The starting design is a helical minibinder of 77 residues that sits against the strands and loops of a bacterial DUF736 domain-containing protein.

Target: MMVIGTFRPTNQGGWEGSIETLSIDRKVRLVPNDNRRSDRAPHFIVLRGWSRVGEAWRARTREEAPREFLRVELDDPAWPAPLKVALFPDADGAKAEMVWRRPPREPRSSKLQTETAAIGAEDGEA

Starting design: SPEAEYMRLLKEIKKQVPPKIFQFMLVETEEAAEDEGPNYSEKELKEEAESLAKEFGVKDLELEMKFLRALIKYLNQ

Here is the predicted structure of the unmutated complex.
Amino acid sequence: MMVIGTFRPTNQGGWEGSIETLSIDRKVRLVPNDNRRSDRAPHFIVLRGWSRVGEAWRARTREEAPREFLRVELDDPAWPAPLKVALFPDADGAKAEMVWRRPPREPRSSKLQTETAAIGAEDGEA
Amino acid sequence: SPEAEYMRLLKEIKKQVPPKIFQFMLVETEEAAEDEGPNYSEKELKEEAESLAKEFGVKDLELEMKFLRALIKYLNQ
């Protein structure tokens, strides 16, 4: 499990910070989605500058006293699949940590998509 | 009830980890249960529970397996 970024609240009800890994070093903002048309629509749009690079949804832990967090999905044309991460606000909401965990296995649907992409990538490298 | 069993096991597992680590473990366990949980074989469920237990320091693997199983059942009632 890796903390890949630290975020601070914005005046507009979102979050801003940087994602920093070996391959990612980008400043991003989670901005409220003012154009939600369904219950499944994201609560936040993730922006890098003017580019939409992901989406986020409010979620709560399944506890007697639920704690709020964000499910975040980021994507890049260079990646074989979207990057799923979570954003965990501190108790006072003054900071939040973005956390990533490598899944122990690929999901079955993702395995099918990854196998197709891997075949194409192998051709590109030969 | 599936909810009551889940809540009982949640309380037990919460005792084994620091509060912040528990939050991360709980969210990752929920993600596993929602994505592929209904389709897990017993081997896959054990592998996922072992991975979660190792990463978050849960020493009682049987408790982690029961917890994951209970959460899958609760989410699919």

The binder's second helix lies across the target's strands, around Phe69, Phe88 and Val99. Its first and fourth helices meet the target loop carrying Arg62, while its third reaches target Met1 and Arg101. All structures and outcomes here are computed predictions, untested by experiment.

## Design 1: L52Y

Q: Binder Leu52 rests against target Arg101. What does L52Y do?

A: It is predicted to be tolerated, without benefit, so the start remains the running best. Tyrosine keeps the same partner, and some salt bridges disappear elsewhere.

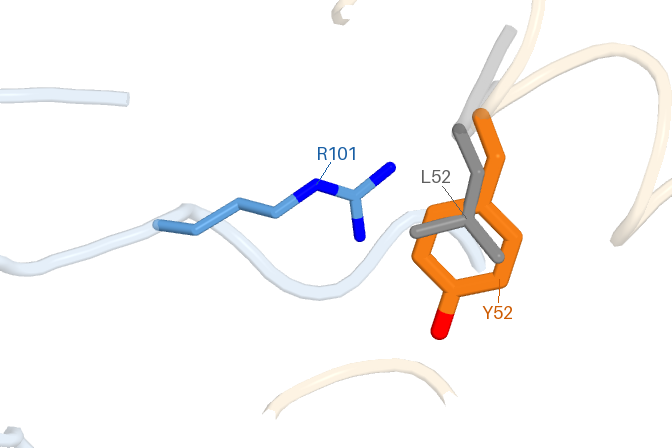
L52Y beside target Arg101, with the old side chain gray, the new one orange and the target blue. These views use one predicted model apiece and draw its polar contacts as dashes; the text follows the consensus of the predictions, so the two can differ.

## Design 2: V27M

Q: Binder Val27 nestles against target Phe69 and Phe88. How does V27M fare?

A: It is predicted to bind far worse and is dropped. The binder cannot be placed reliably; methionine may be too long for this aromatic patch.

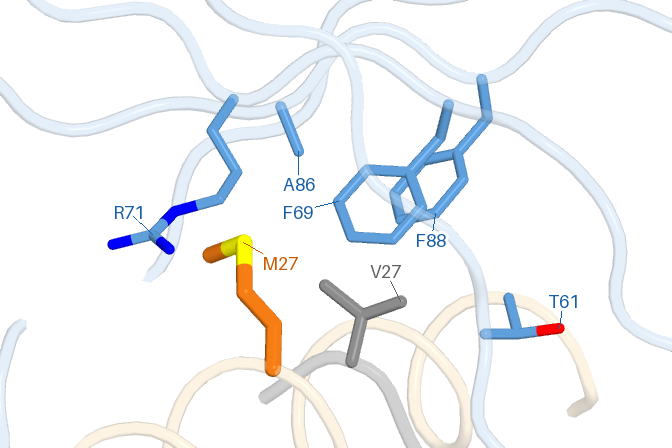
V27M among target Thr61, Phe69, Arg71, Ala86 and Phe88.

## Design 3: F22H+L26I+L71F

Q: Binder Leu26 meets target Thr61 and Glu63, while binder Phe22 and Leu71 graze target Glu63 and Arg62, respectively. What follows from F22H+L26I+L71F?

A: The design is far inferior by the score and is set aside. Its placement is uncertain, and no single mutation can be blamed.

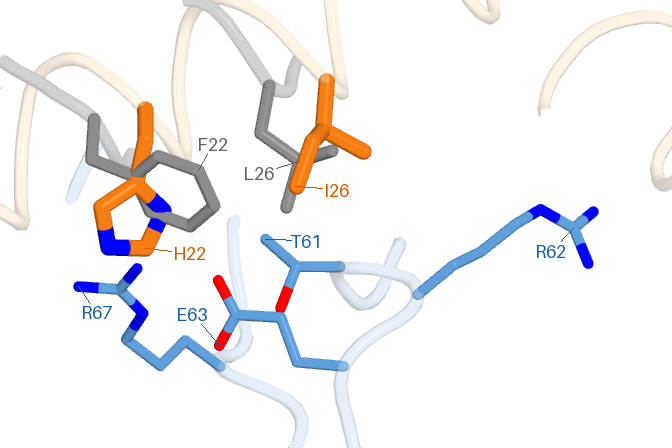
L26I and F22H, overlaid on the earlier pose, near target Thr61, Arg62, Glu63 and Arg67.

## Design 4: L10Y+F22H+E36M

Q: Binder Leu10 contacts target Glu63, which binder Phe22 brushes, and binder Glu36 hydrogen-bonds to target Arg108's backbone. What about L10Y+F22H+E36M?

A: This set is computed to be strongly unfavorable, and the start stays. No dependable pose emerges to explain why.

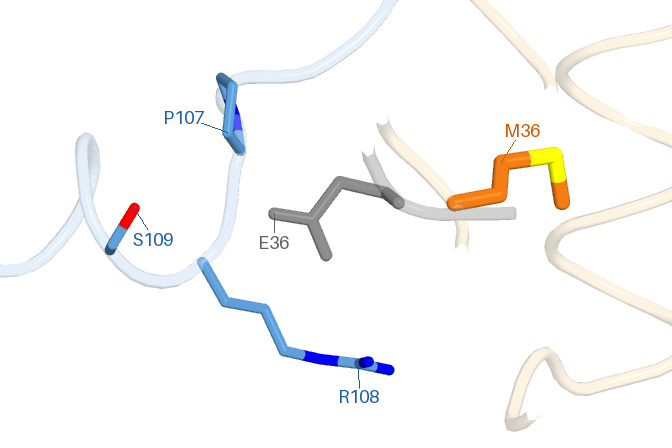
E36M, overlaid on the earlier pose, beside target Pro107, Arg108 and Ser109.

## Design 5: E28F

Q: In the second helix, binder Glu28 lies against target Arg101. How does E28F compare?

A: Predicted to bind far better, it becomes the running best. The ring keeps that contact and adds target Phe88 and Val99, probably covering a nonpolar surface ill suited to a charge. Polar links to target Arg108 are lost.

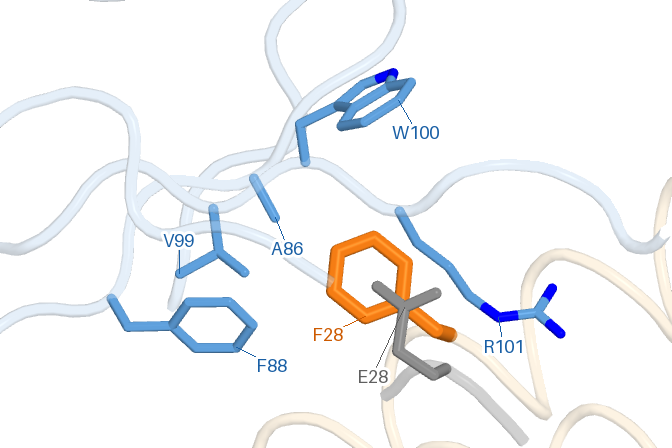
E28F with target Ala86, Phe88, Val99, Trp100 and Arg101.

## Design 6: F24M

Q: Binder Phe24 touches target Met1, Phe88 and Val99. Does F24M matter?

A: The design is about level by the score and is not kept. Methionine reaches the same residues, suggesting that a ring is unnecessary here.

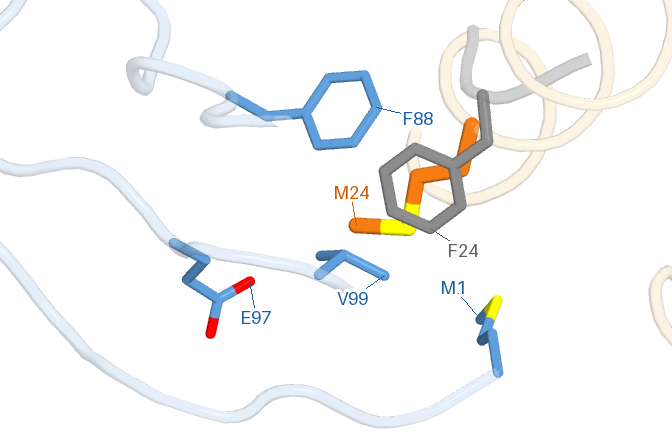
F24M with target Met1, Phe88, Glu97 and Val99.

## Design 7: E31M

Q: In the running best, binder Glu31 only skims target Arg71 and Lys84. What does E31M bring?

A: It is predicted to be advantageous and is carried forward. Methionine settles against target Arg71, whose hydrocarbon stem may offer more than a loose charge pairing did.

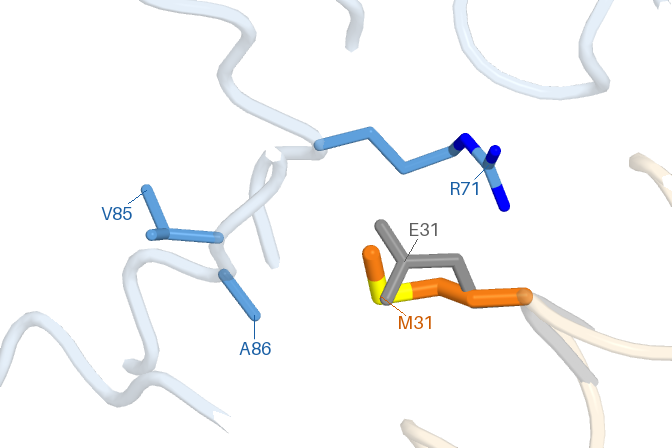
E31M near target Arg71, Val85 and Ala86, with the old binder overlaid on the new pose.

## Design 8: F24A

Q: Binder Phe24 still meets target Met1, Phe88 and Val99. What happens with F24A?

A: This design is more likely to bind, by the model, and becomes the running best. Alanine keeps target Met1 and Phe88, and binder Gln23 regains target Arg67. Less bulk may let the helix settle, though the contacts leave this open.

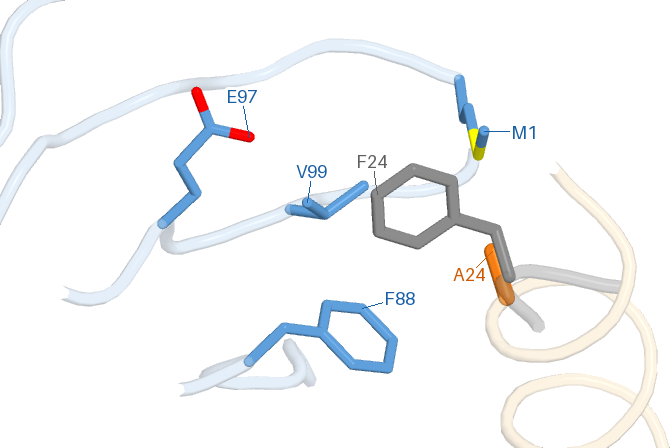
F24A with target Met1, Phe88, Glu97 and Val99.

## Design 9: L10F

Q: Binder Leu10, in the first helix, leans on target Glu63. How does L10F do?

A: It is predicted to be very damaging and is discarded. The ring still meets Glu63, but binder Met7 loses that contact and binder Lys11 loses its salt bridge to target Glu64. Extra bulk may displace the loop.

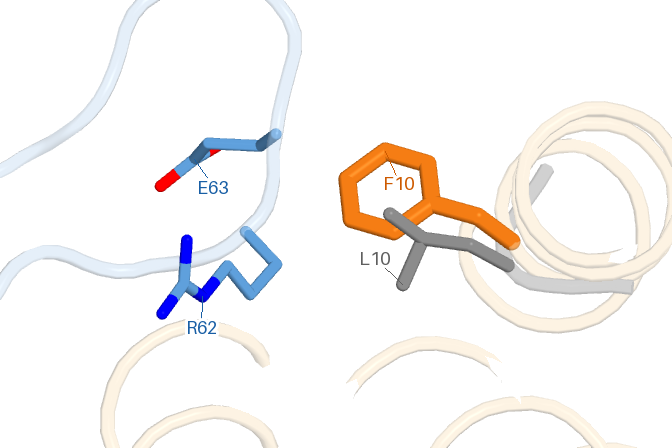
L10F beside target Arg62 and Glu63.

## Design 10: S41T

Q: Binder Ser41 sits in a loop with no lasting target contact. What does S41T change?

A: It is computed to be neutral, leaving the running best in place. Threonine likewise finds no steady partner.

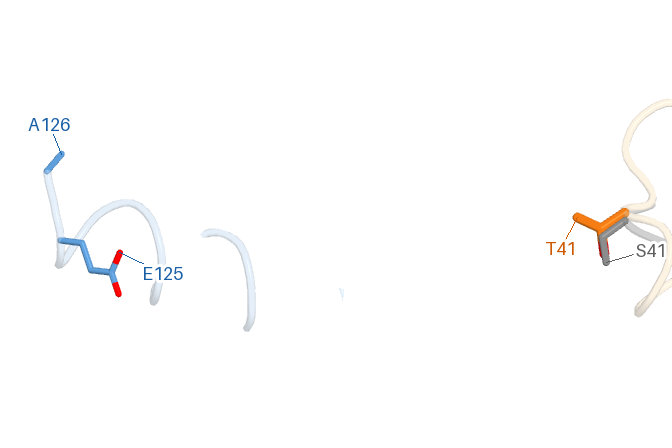
S41T with target Glu125 and Ala126.

## Design 11: F28A

Q: Binder Phe28 now contacts target Phe88, Val99, Trp100 and Arg101. What is the effect of F28A?

A: The design is far less likely to bind, by the model, so Phe28 stays. Alanine only brushes target Met1 and Arg101, presumably leaving the nonpolar patch uncovered.

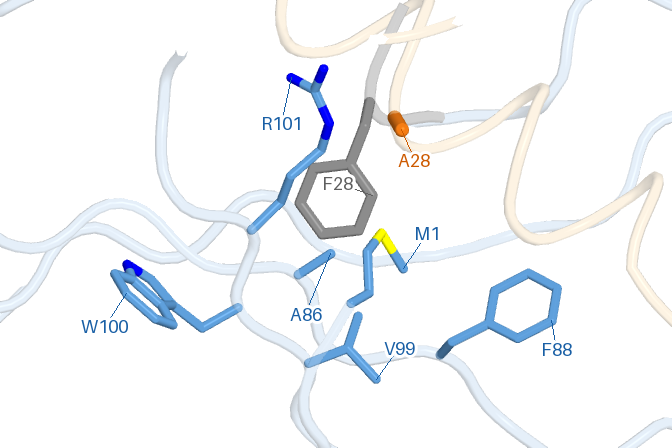
F28A with target Met1, Phe88, Val99, Trp100 and Arg101.

## Design 12: L10R

Q: Binder Leu10 lies against target Glu63. How does L10R fare?

A: It is computed to be strongly unfavorable and is dropped. Arginine keeps Glu63 and hydrogen-bonds to target Arg62's backbone, yet binder Met7 and Lys11 lose their partners, as with phenylalanine. Size seems to matter more than charge.

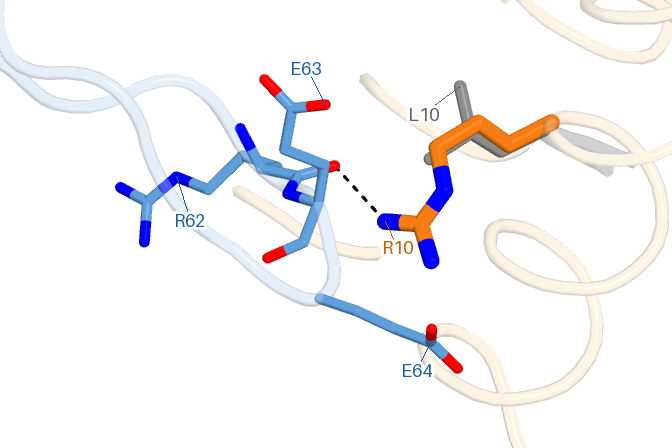
L10R beside target Arg62, Glu63 and Glu64.

## Design 13: Q23D

Q: Binder Gln23 rests on target Arg67 and Phe88. What comes of Q23D?

A: The design is predicted to bind worse, so glutamine stays. Aspartate forms a salt bridge with Arg67, but losing Phe88 and bringing a negative charge near target Glu63 probably cost more.

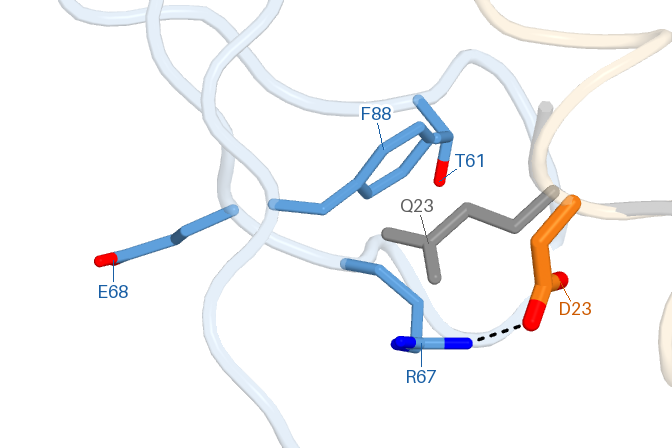
Q23D with target Thr61, Arg67, Glu68 and Phe88.

## Design 14: A24K+M31F+E36L

Q: Binder Ala24 touches target Met1 and Phe88, binder Met31 meets target Arg71 and Lys84, and binder Glu36 holds target Arg108 by salt bridge and hydrogen bond. What does A24K+M31F+E36L do?

A: Superior by the score, it becomes the running best. Binder Lys24 adds target Val99 and a salt bridge to target Glu97, binder Phe31 extends onto target Val85 and Ala86, and binder Leu36 nearly releases Arg108. Broader coverage of the strands may explain the gain, but no mutation can be credited alone.

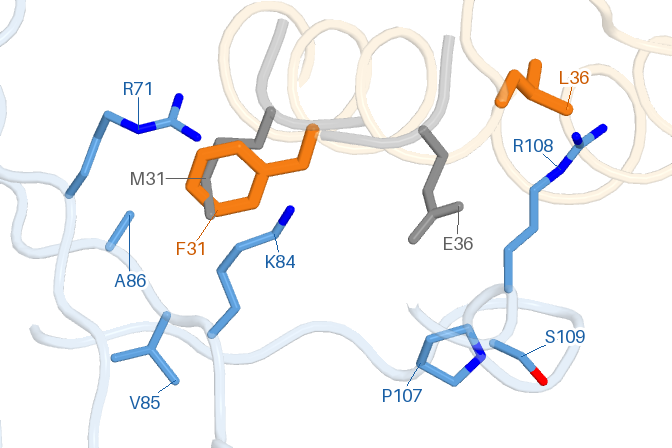
M31F and E36L with target Arg71, Lys84, Val85, Ala86 and Arg108.

## Design 15: F22I+Q23E+E48Y

Q: Binder Phe22 grazes target Glu63, binder Gln23 contacts target Arg67, Phe88 and the Glu68 backbone, and binder Glu48 meets target Pro104. How does F22I+Q23E+E48Y compare?

A: It is predicted to bind about equally and is not adopted. Binder Ile22 remains peripheral, and Glu23 keeps its packing but loses the backbone hydrogen bond. Binder Tyr48 gains one to target Arg105, so the effects may cancel.

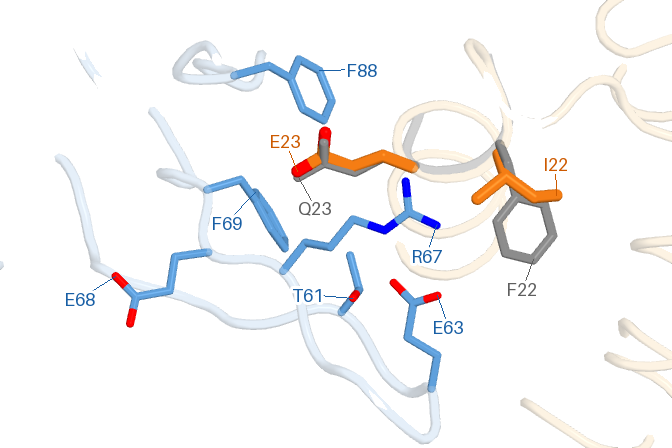
Q23E and F22I with target Glu63, Arg67, Glu68 and Phe88.

## Design 16: L75A

Q: Binder Leu75, in the fourth helix, touches target Arg62. What about L75A?

A: The mutation is predicted to be tolerated, with the running best unchanged. Alanine hardly reaches Arg62, suggesting that this contact contributes little.

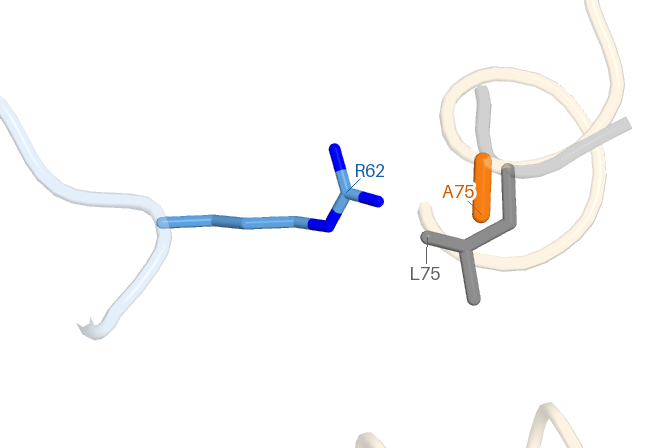
L75A beside target Arg62.

## Design 17: I21W+N39E+E44D

Q: Binder Ile21 touches target Met1, while binder Asn39 skims target Arg108 and binder Glu44 pairs with its charge. What follows from I21W+N39E+E44D?

A: The set is computed to be neutral and is not kept. Binder Trp21 retains Met1, Glu39 has no steady partner, and Asp44 pairs with target Arg105 instead, perhaps an even exchange.

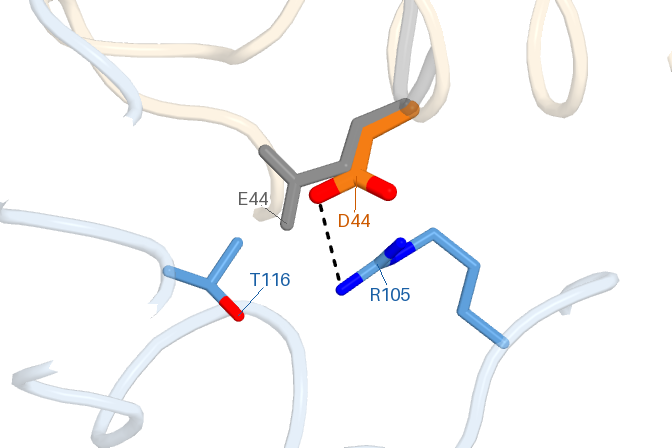
E44D with target Arg105 and Thr116, the old binder overlaid on the new pose.

## The overall best

Design 14 is the overall best. It carries F24K+E28F+E31F+E36L relative to the start and is predicted to bind far better, with a confidently modelled interface.

Final design: SPEAEYMRLLKEIKKQVPPKIFQKMLVFTEFAAEDLGPNYSEKELKEEAESLAKEFGVKDLELEMKFLRALIKYLNQ

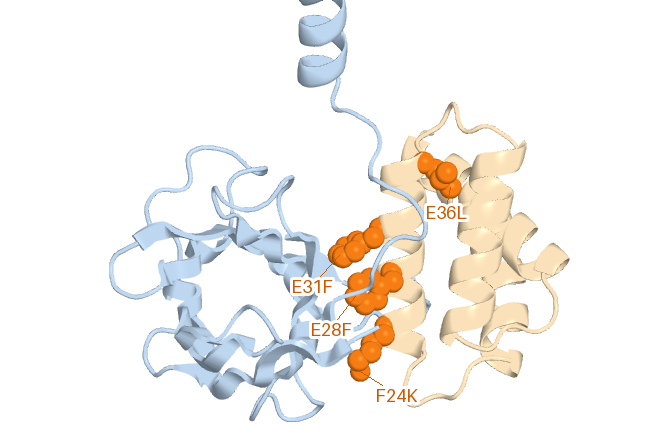
The final complex, with the target pale blue, the binder pale orange and side chains that differ from the start as orange spheres.

## What this target wants

The predictions favor a second helix that presents nonpolar side chains to the target's strands. The clearest case is phenylalanine at binder position 28, covering target Phe88 and Val99, with compact valine beside it at 27. Position 31 suits methionine against target Arg71, or phenylalanine, seen only in combination. Position 24 needs no ring: alanine is favored over phenylalanine, and the best design's lysine reaches target Glu97.

Around this core, the predictions favor keeping binder Leu10 against target Glu63 and binder Gln23 against target Arg67 and Phe88. Binder positions 41, 52 and 75 tolerate the mutations tried. The changes to avoid are larger residues at 10, aspartate at 23, methionine at 27, and alanine or glutamate at 28.